Scientist: How can a small helical binder grip a surface that mixes aromatic rings and methionine with long, charged side chains? The target is a YdhG-like domain-containing protein from Archaea.

Target sequence: MAPQQNASPEMVDDYLARVTPRFRTALQQLRRTIKAAAPGAEEIISYKMPAFRDNGMLVYYGAFKDHCSFFIASAKVRRQFSAELKPFETGKGTLRFTPDRPLPSGLVTRIVKARVAENASRRHAK

Starting binder, 64 residues: DEEIEDTFSIIYNAHGGTEKGAESFLEAFKKFATSKERAELSIRIARKYSKKLADELEEYAKSN

Predicted structure:
């Protein structure tokens, strides 16, 4: 048994433990929102940051020096929500937020569910 | 093509540059370079970010 599916929730826990407390609280909330939207998704560390995977990558997120970021692993989904994402965009497909201006949980939920559905439709045949 | 560009953009922005992101760019390159043509495409896209990065990926591909 070689379980690549052993998610790295402990590795994500370790990542978040090294984040400053202010950003950690915001990222823990984001993490909870994503888990609720995609309960079957696997948590991993990818490209040195937390990510969720469910039949392919869903989203990445992390803390940086002066902000947090959220990355959607789908240009199509990003375009679908572009109007609502505009307040958080920095002009290169990067979404930035802070604890004072978090991503709305309803928006995150809808984005994650859309990406889950997109991945599932691409995997309908084995 | 769009997937490669999206992934490289994520890595670049997450790490703040090609030098700090070099390990992640290589990780992504290994996933995308499933053929000679895909490796060449990935290197061309990487060159938009940094000649040094593209040269490093090209050297890796020659060795593998």
């Amino acid at each position: 048994m070689a379980p690549q599916q052993n998610a790295s929730p402990e590795m994500v826990d370790d990542y978040l433990a090294r984040v400053t407390p202010r950003f950690r609280t915001a990222l823990q909330q984001l993490r909870r929102t994503i888990k609720a939207a995609a309960p079957g998704a696997e948590e991993i560390i990818s490209y040195k940051m937390p990510a969720f995977r469910d039949n392919g990558m869903l989203v990445y997120y992390g803390a940086f020096k002066d902000h947090c970021s959220f990355f959607i692993a789908s240009a199509k989904v990003r375009r679908q929500f572009s109007a609502e994402l505009k307040p958080f965009e920095t002009g290169k497909g990067t979404l930035r937020f802070t604890p004072d201006r978090p991503l709305p949980s309803g928006l995150v939920t809808r984005i994650v569910k859309a990406r889950v559905a997109e991945n599932a439709s691409r995997r309908h045949a084995k | 093509d769009e997937e490669i560009e999206d992934t490289f953009s994520i890595i670049y922005n997450a790490h703040g540059g090609t030098e700090k992101g070099a390990e992640s760019f290589l990780e992504a390159f290994k996933k995308f370079a499933t053929s000679k043509e895909r490796a060449e495409l990935s290197i061309r896209i990487a060159r938009k970010y940094s000649k040094k990065l593209a040269d490093e990926l090209e050297e890796y591909a020659k060795s593998n």

Colleague: It has to cover the greasy parts while giving polar groups partners. All structures and outcomes here are computed by a predictive model, not measured. The binder's first helix starts against target Tyr47, Met49, Tyr60, Phe64 and Phe71, and its second against Tyr47 and Lys48.

Scientist: Do Asn13 to Asp and Ser24 to Lys make the binder less effective?

Colleague: Yes, far less, by prediction. Asn13, in the first helix, hydrogen-bonds to target Thr94, and Ser24, in the second, rests on target Tyr47. The mutant has no reliable pose, so added charge or bulk is only a possible cause.

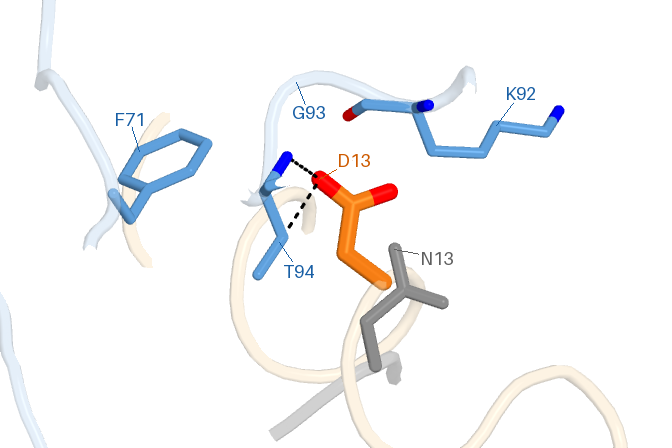
Asn13 to Asp near target Lys92 and Thr94, with the old side chain gray, the new one orange and target residues blue. In every panel, a dashed line is a polar contact in that particular model; the discussion ignores those that don't recur across predictions.

Scientist: How does Ile10 to Val with Glu27 to Asn stack up against the running best?

Colleague: Far behind in predicted binding. Ile10 lies against target Tyr60 and Phe71, and Glu27 against Tyr47. Both replacements are shorter and may cover those rings less well, but the model cannot place the mutant confidently.

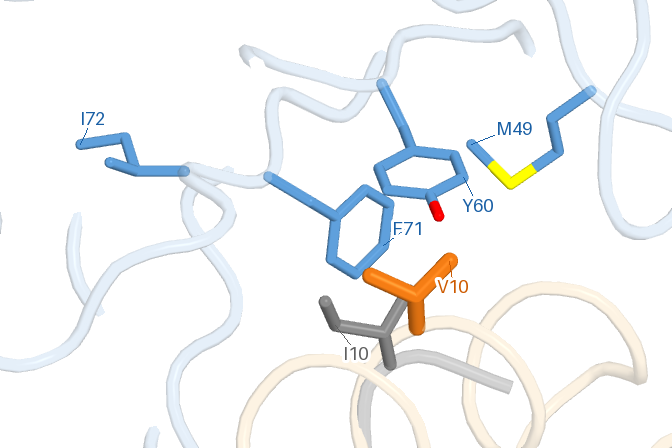
Ile10 to Val near target Tyr60 and Phe71.

Scientist: Would Asn13 to Ser with Ala28 to Tyr be preferred?

Colleague: No, the running best is expected to bind much better. No dependable pose emerges. Serine may fall short of target Thr94, or tyrosine may crowd the spot where little Ala28 meets target Tyr47.

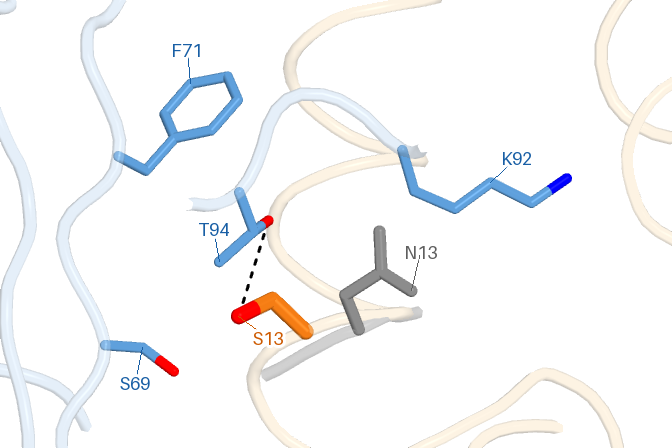
Asn13 to Ser near target Phe71 and Thr94.

Scientist: Asp6 to Asn with Ile11 to Leu: keep or toss?

Colleague: Toss; predicted binding worsens sharply. Asparagine lacks the charge for Asp6's salt bridge to target Arg78, and leucine branches differently from Ile11, which touches target Tyr47. With the pose uncertain, I cannot separate the effects.

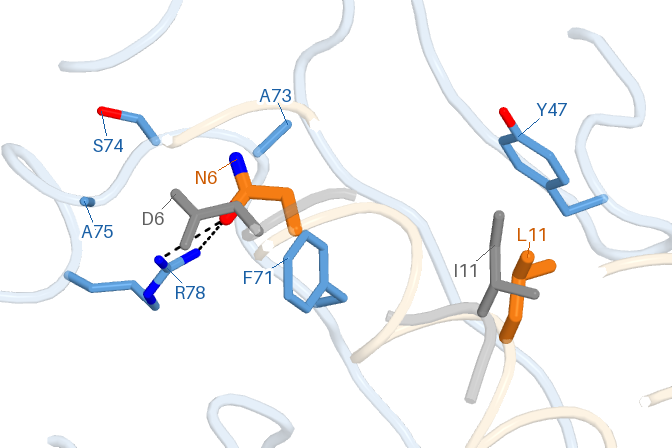
Asp6 to Asn and Ile11 to Leu, with target Tyr47 and Arg78.

Scientist: Do Asp6 to His and Ile11 to Glu weaken or strengthen the grip?

Colleague: They greatly weaken the modelled grip, again leaving no trustworthy pose. The acid facing target Arg78 goes, and a charge replaces hydrocarbon beside target Tyr47, where shielding it from water could be costly.

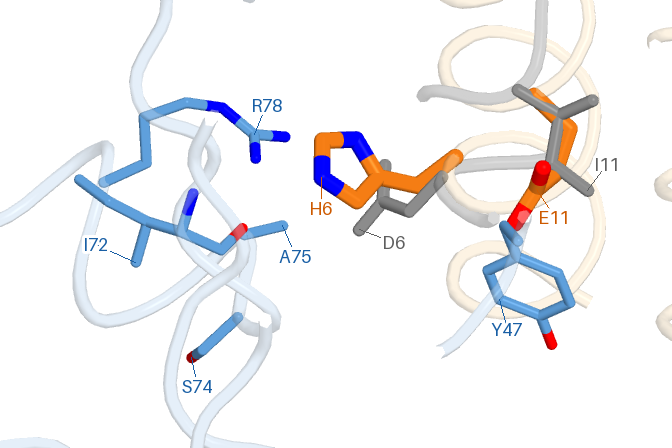
Asp6 to His and Ile11 to Glu, overlaid on the earlier pose, with target Tyr47 and Arg78.

Scientist: Is the binder less effective with Ile11 to Gln and Glu27 to Tyr?

Colleague: Yes, predicted binding falls steeply. Both original residues touch target Tyr47, and the mutant's placement is unresolved. A polar amide and a bulky ring may fit that tyrosine poorly. The starting design remains the running best.

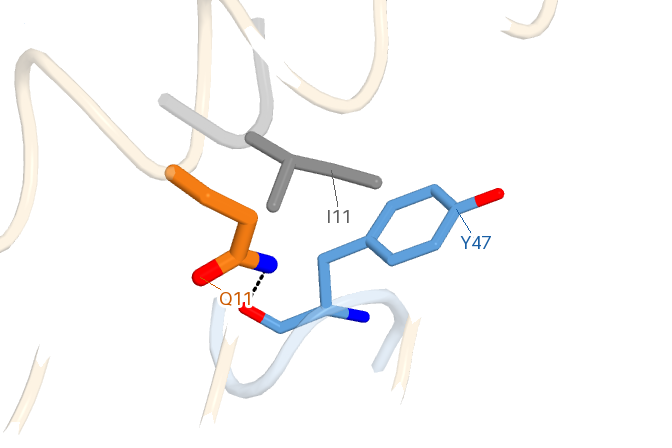
Ile11 to Gln beside target Tyr47.

Scientist: Where does Asp6 to Ile with Lys20 to Glu stand?

Colleague: Ahead in predicted binding, so both replacements carry forward. Ile6 trades the salt bridge with target Arg78 for nonpolar contact with Ala73. In the second helix, Lys20 has no steady partner, whereas Glu20 lies against target Lys48, plausibly a better charge match. Either could be responsible, but the Arg78 bridge is evidently dispensable here.

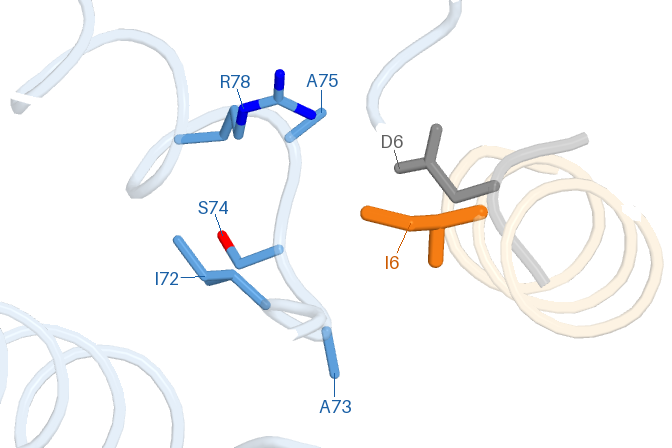
Asp6 to Ile near target Ala73 and Arg78.

Scientist: Would you choose His15 to Gln with Glu27 to Asp over the new running best?

Colleague: No, its computed binding is much poorer. His15 hydrogen-bonds to the backbone of target Tyr47, while Gln15 only grazes Tyr47 and Lys48. The shorter Asp27 loses steady contact. Binder Ile6 gains target Ala75, but Ala14 loses target Phe71 and Glu23 no longer rests on target Lys48, suggesting a wider loosening.

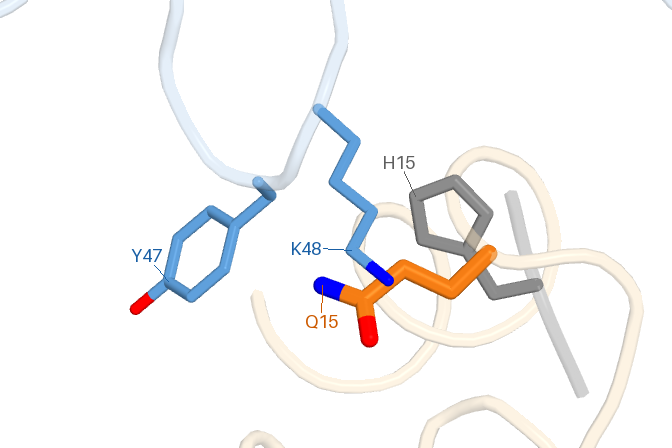
His15 to Gln beside target Tyr47 and Lys48.

Scientist: Keep or toss Leu41 to Ala with Leu57 to Val?

Colleague: Keep both; predicted binding improves. These positions, in the third and fourth helices, have no steady target contact before or after, so contacts don't explain the gain. Smaller side chains might alter how the binder's own helices settle.

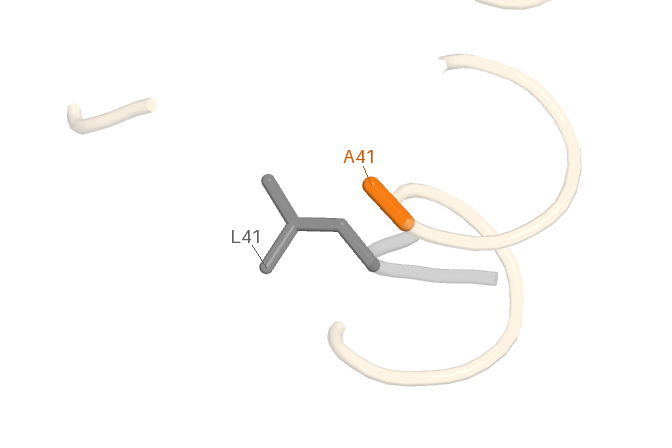
Leu41 to Ala, with no target residue near enough to draw.

Scientist: What do Ile10 to Asp and Ala14 to Met do to the grip?

Colleague: They weaken it greatly in the model, which finds no convincing pose. Aspartate would bring charge against target Tyr60 and Phe71. Ala14 nestles among target Met49, Phe64 and Phe71, where methionine may lack room.

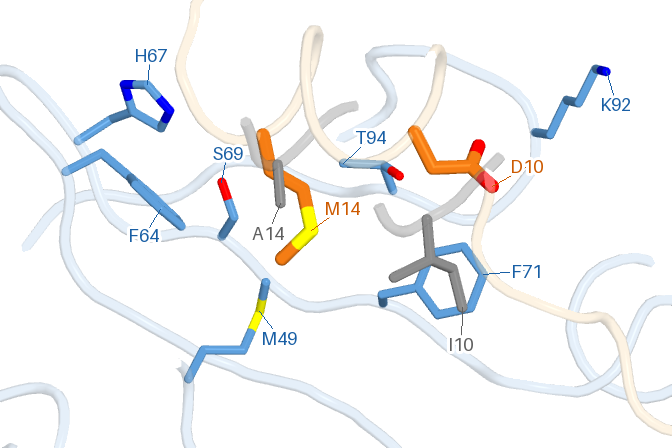
Ala14 to Met and Ile10 to Asp, with target Met49, Phe64 and Phe71.

Scientist: Does Ala14 to Met with Glu23 to Arg make binding less effective?

Colleague: Yes, much less, as predicted, and the pose is uncertain. Besides possible crowding at position 14, arginine replaces the acid that forms a salt bridge with target Lys48, presumably turning attraction into repulsion.

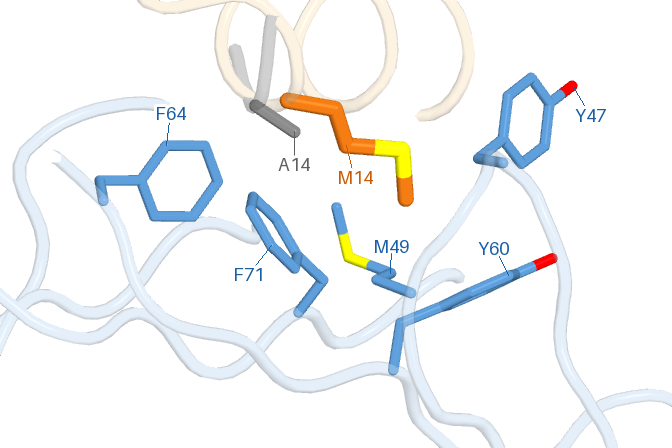
Ala14 to Met among target Met49, Phe64 and Phe71.

Scientist: How does Ala28 to Lys with Lys31 to Arg compare?

Colleague: It trails far behind in computed binding, without a reliable pose. Lys31 only brushes target Tyr47 and Met57, and arginine preserves its charge. I suspect the long lysine where Ala28 meets Tyr47, though it isn't tested alone.

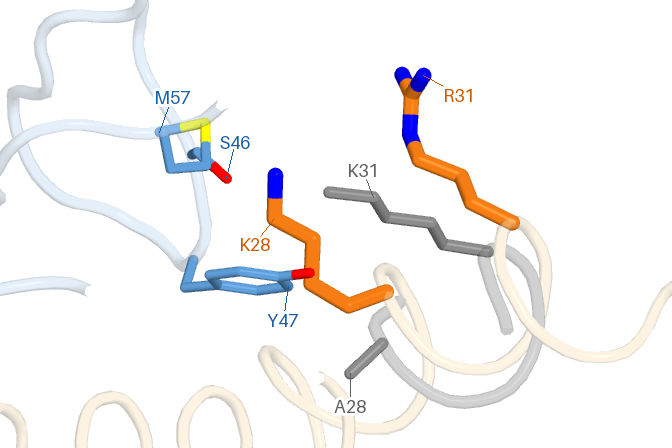
Ala28 to Lys and Lys31 to Arg, overlaid on the earlier pose, with target Tyr47 and Met57.

Scientist: Is Ser24 to Ala with Glu27 to Asp preferable?

Colleague: No, the running best is predicted to bind far better. Both new residues still touch target Tyr47, but Asp27 lacks the hydrogen bond that Glu27 makes to its backbone in the running best. Reach may matter, as may the lost serine hydroxyl.

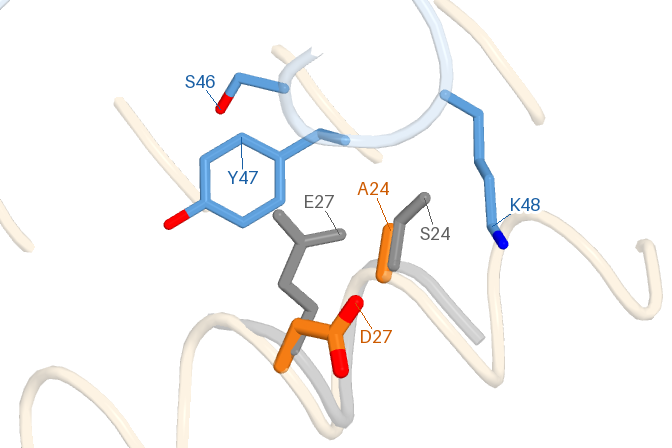
Glu27 to Asp and Ser24 to Ala, with target Tyr47 and Lys48.

Scientist: Ser24 to Gln with Lys31 to Val: keep or toss?

Colleague: Toss; expected binding drops a long way. Gln24 touches target Lys48 as well as Tyr47, and Val31 meets target Pro3, but the pose shifts. Binder Glu23 loses its salt bridge and Glu27 its backbone hydrogen bond. The larger residue at 24 may push the second helix out of position.

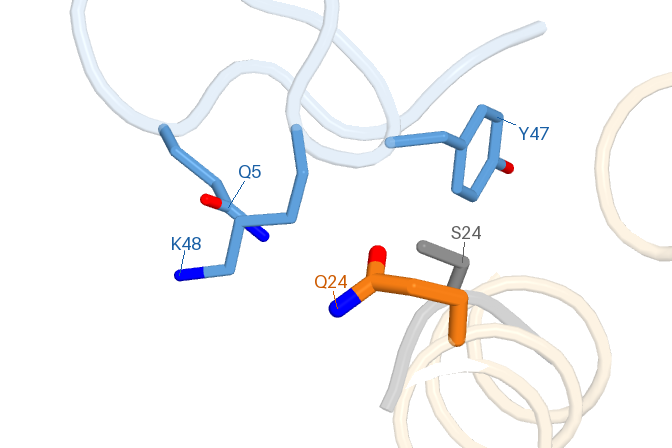
Ser24 to Gln near target Tyr47 and Lys48.

Scientist: Do Ile11 to Leu and Glu23 to His loosen or tighten the grip?

Colleague: They loosen the predicted grip greatly. Neither new residue holds its former target partner, Tyr47 or Lys48. The binder shifts: its Ala14 leaves target Met49 and Phe71, its Ile6 swaps target Ala73 for Tyr60, and its Glu2 approaches the like-charged target Glu118. Both altered shape and lost charge could contribute.

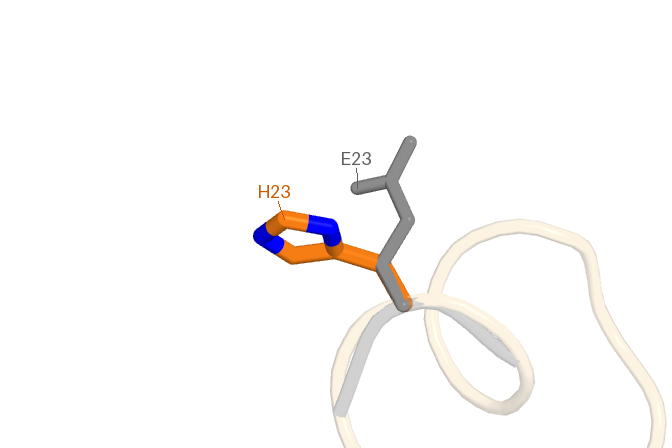
Glu23 to His, with the old binder overlaid on the new pose and no target residue near enough to draw.

Scientist: Do Asn13 to Trp and Glu23 to Trp reduce effectiveness?

Colleague: Yes, severely, in the prediction. Trp13 touches target Phe71, Lys92 and Gly93 and keeps a hydrogen bond Asn13 makes to the Lys92 backbone, but loses the one to Thr94. Trp23 lies on target Lys48 without a salt bridge, and binder Glu27 loses its backbone bond. Extra surface apparently cannot repay those polar losses.

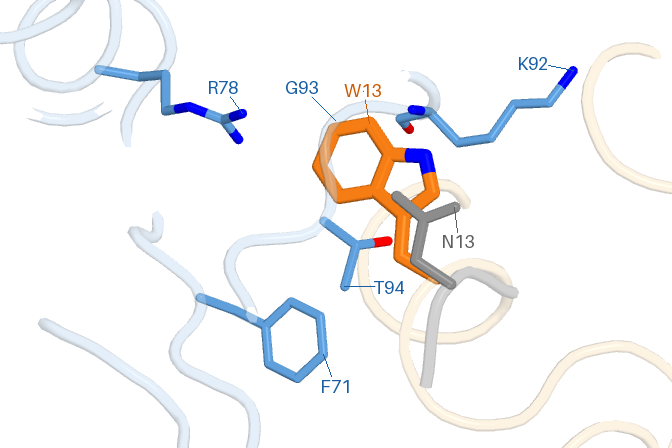
Asn13 to Trp near target Phe71, Lys92 and Thr94.

Scientist: How does Ala14 to Leu with Glu23 to Thr stack up?

Colleague: Far behind in modelled binding, with no credible pose. Leucine may overfill the space by target Met49, Phe64 and Phe71, and threonine offers target Lys48 no negative charge.

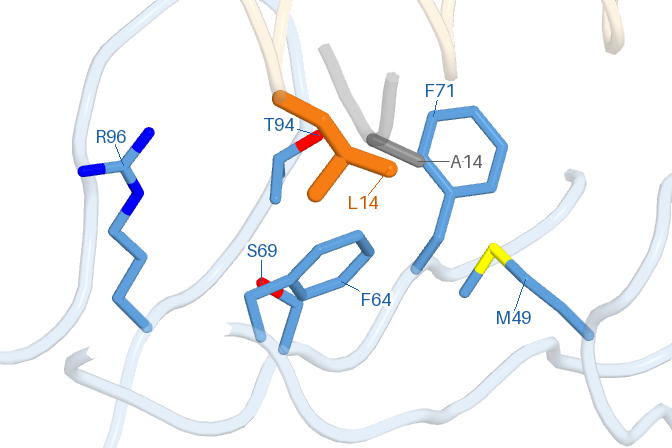
Ala14 to Leu among target Met49, Phe64 and Phe71.

Scientist: Would Glu27 to Lys with Lys31 to Phe be preferred?

Colleague: No, it is expected to bind much worse. Lys27 touches target Gln4 and Tyr47 but lacks the backbone hydrogen bond. Phe31 reaches target Met1, Ala2 and Pro3, a chain end that may be too mobile to offer much hold.

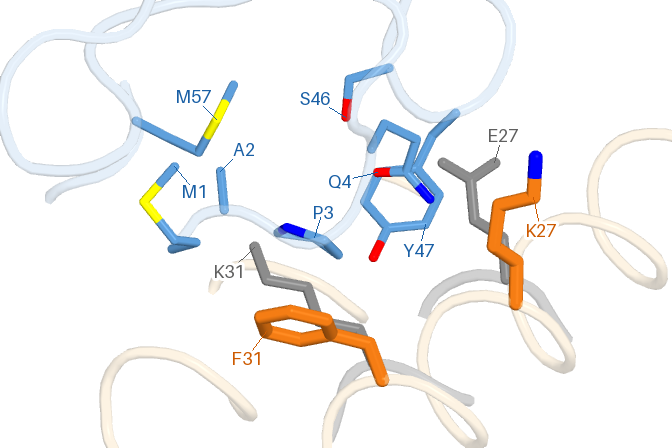
Glu27 to Lys and Lys31 to Phe, with target Met1, Ala2, Pro3, Gln4 and Tyr47.

Scientist: His15 to Trp with Glu23 to Asp: keep or toss?

Colleague: Keep both; predicted binding improves. Trp15 preserves the hydrogen bond to the backbone of target Tyr47 and spreads against Lys48 and Phe64. Asp23 retains Glu23's contact and salt bridge with target Lys48. The larger ring plausibly helps by adding coverage without sacrificing a polar bond, though neither replacement is isolated.

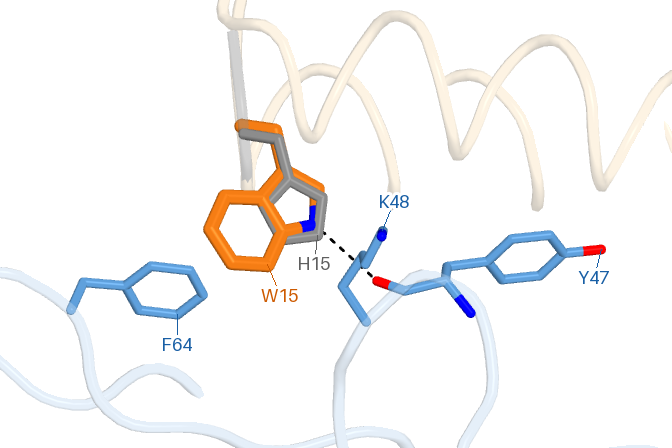
His15 to Trp beside target Tyr47, Lys48 and Phe64.

Scientist: Which design is best overall?

Colleague: That one, combining Asp6 to Ile, His15 to Trp, Lys20 to Glu, Glu23 to Asp, Leu41 to Ala and Leu57 to Val. It has a confidently modelled interface and is predicted to bind far better than the start.

Final binder: DEEIEITFSIIYNAWGGTEEGADSFLEAFKKFATSKERAEASIRIARKYSKKLADEVEEYAKSN

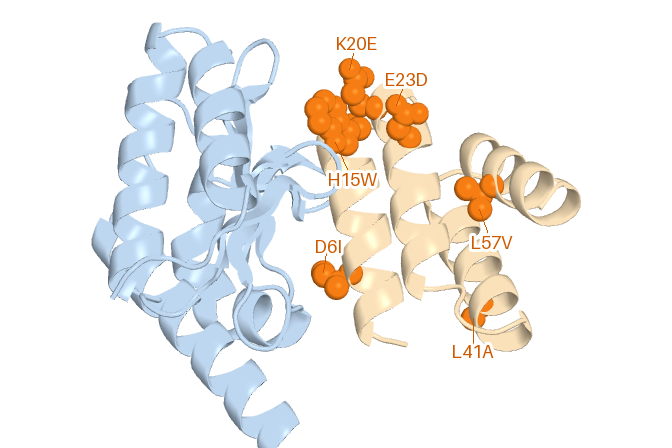
The whole final complex, with the target pale blue, the binder pale orange and side chains that differ from the start as orange spheres.

Scientist: So what does this target want from a binder?

Colleague: Replacements come in pairs, so individual preferences are inferences. In the binder's first helix, the predictions favor Ile6 against target Ala73, Ile10 against target Tyr60 and Phe71, and a small Ala14 among target Met49, Phe64 and Phe71. At position 15 they favor a broad ring that can also donate a hydrogen bond.

Target Tyr47 is the hub, surrounded by binder Thr7, Ile11, the small Ser24 and Ala28, and Glu27, which, like Trp15, bonds to its backbone. For target Lys48, the predictions favor acids at binder positions 20 and 23. Every mutant that replaces binder Asn13 fares poorly, although it is not among the final design's main contacts.

They argue against bulk at binder positions 14, 24 and 28, polar residues at 10 and 11, losing the negative charge at 23, and trading Glu27's hydrogen bond for contact with the target's chain end.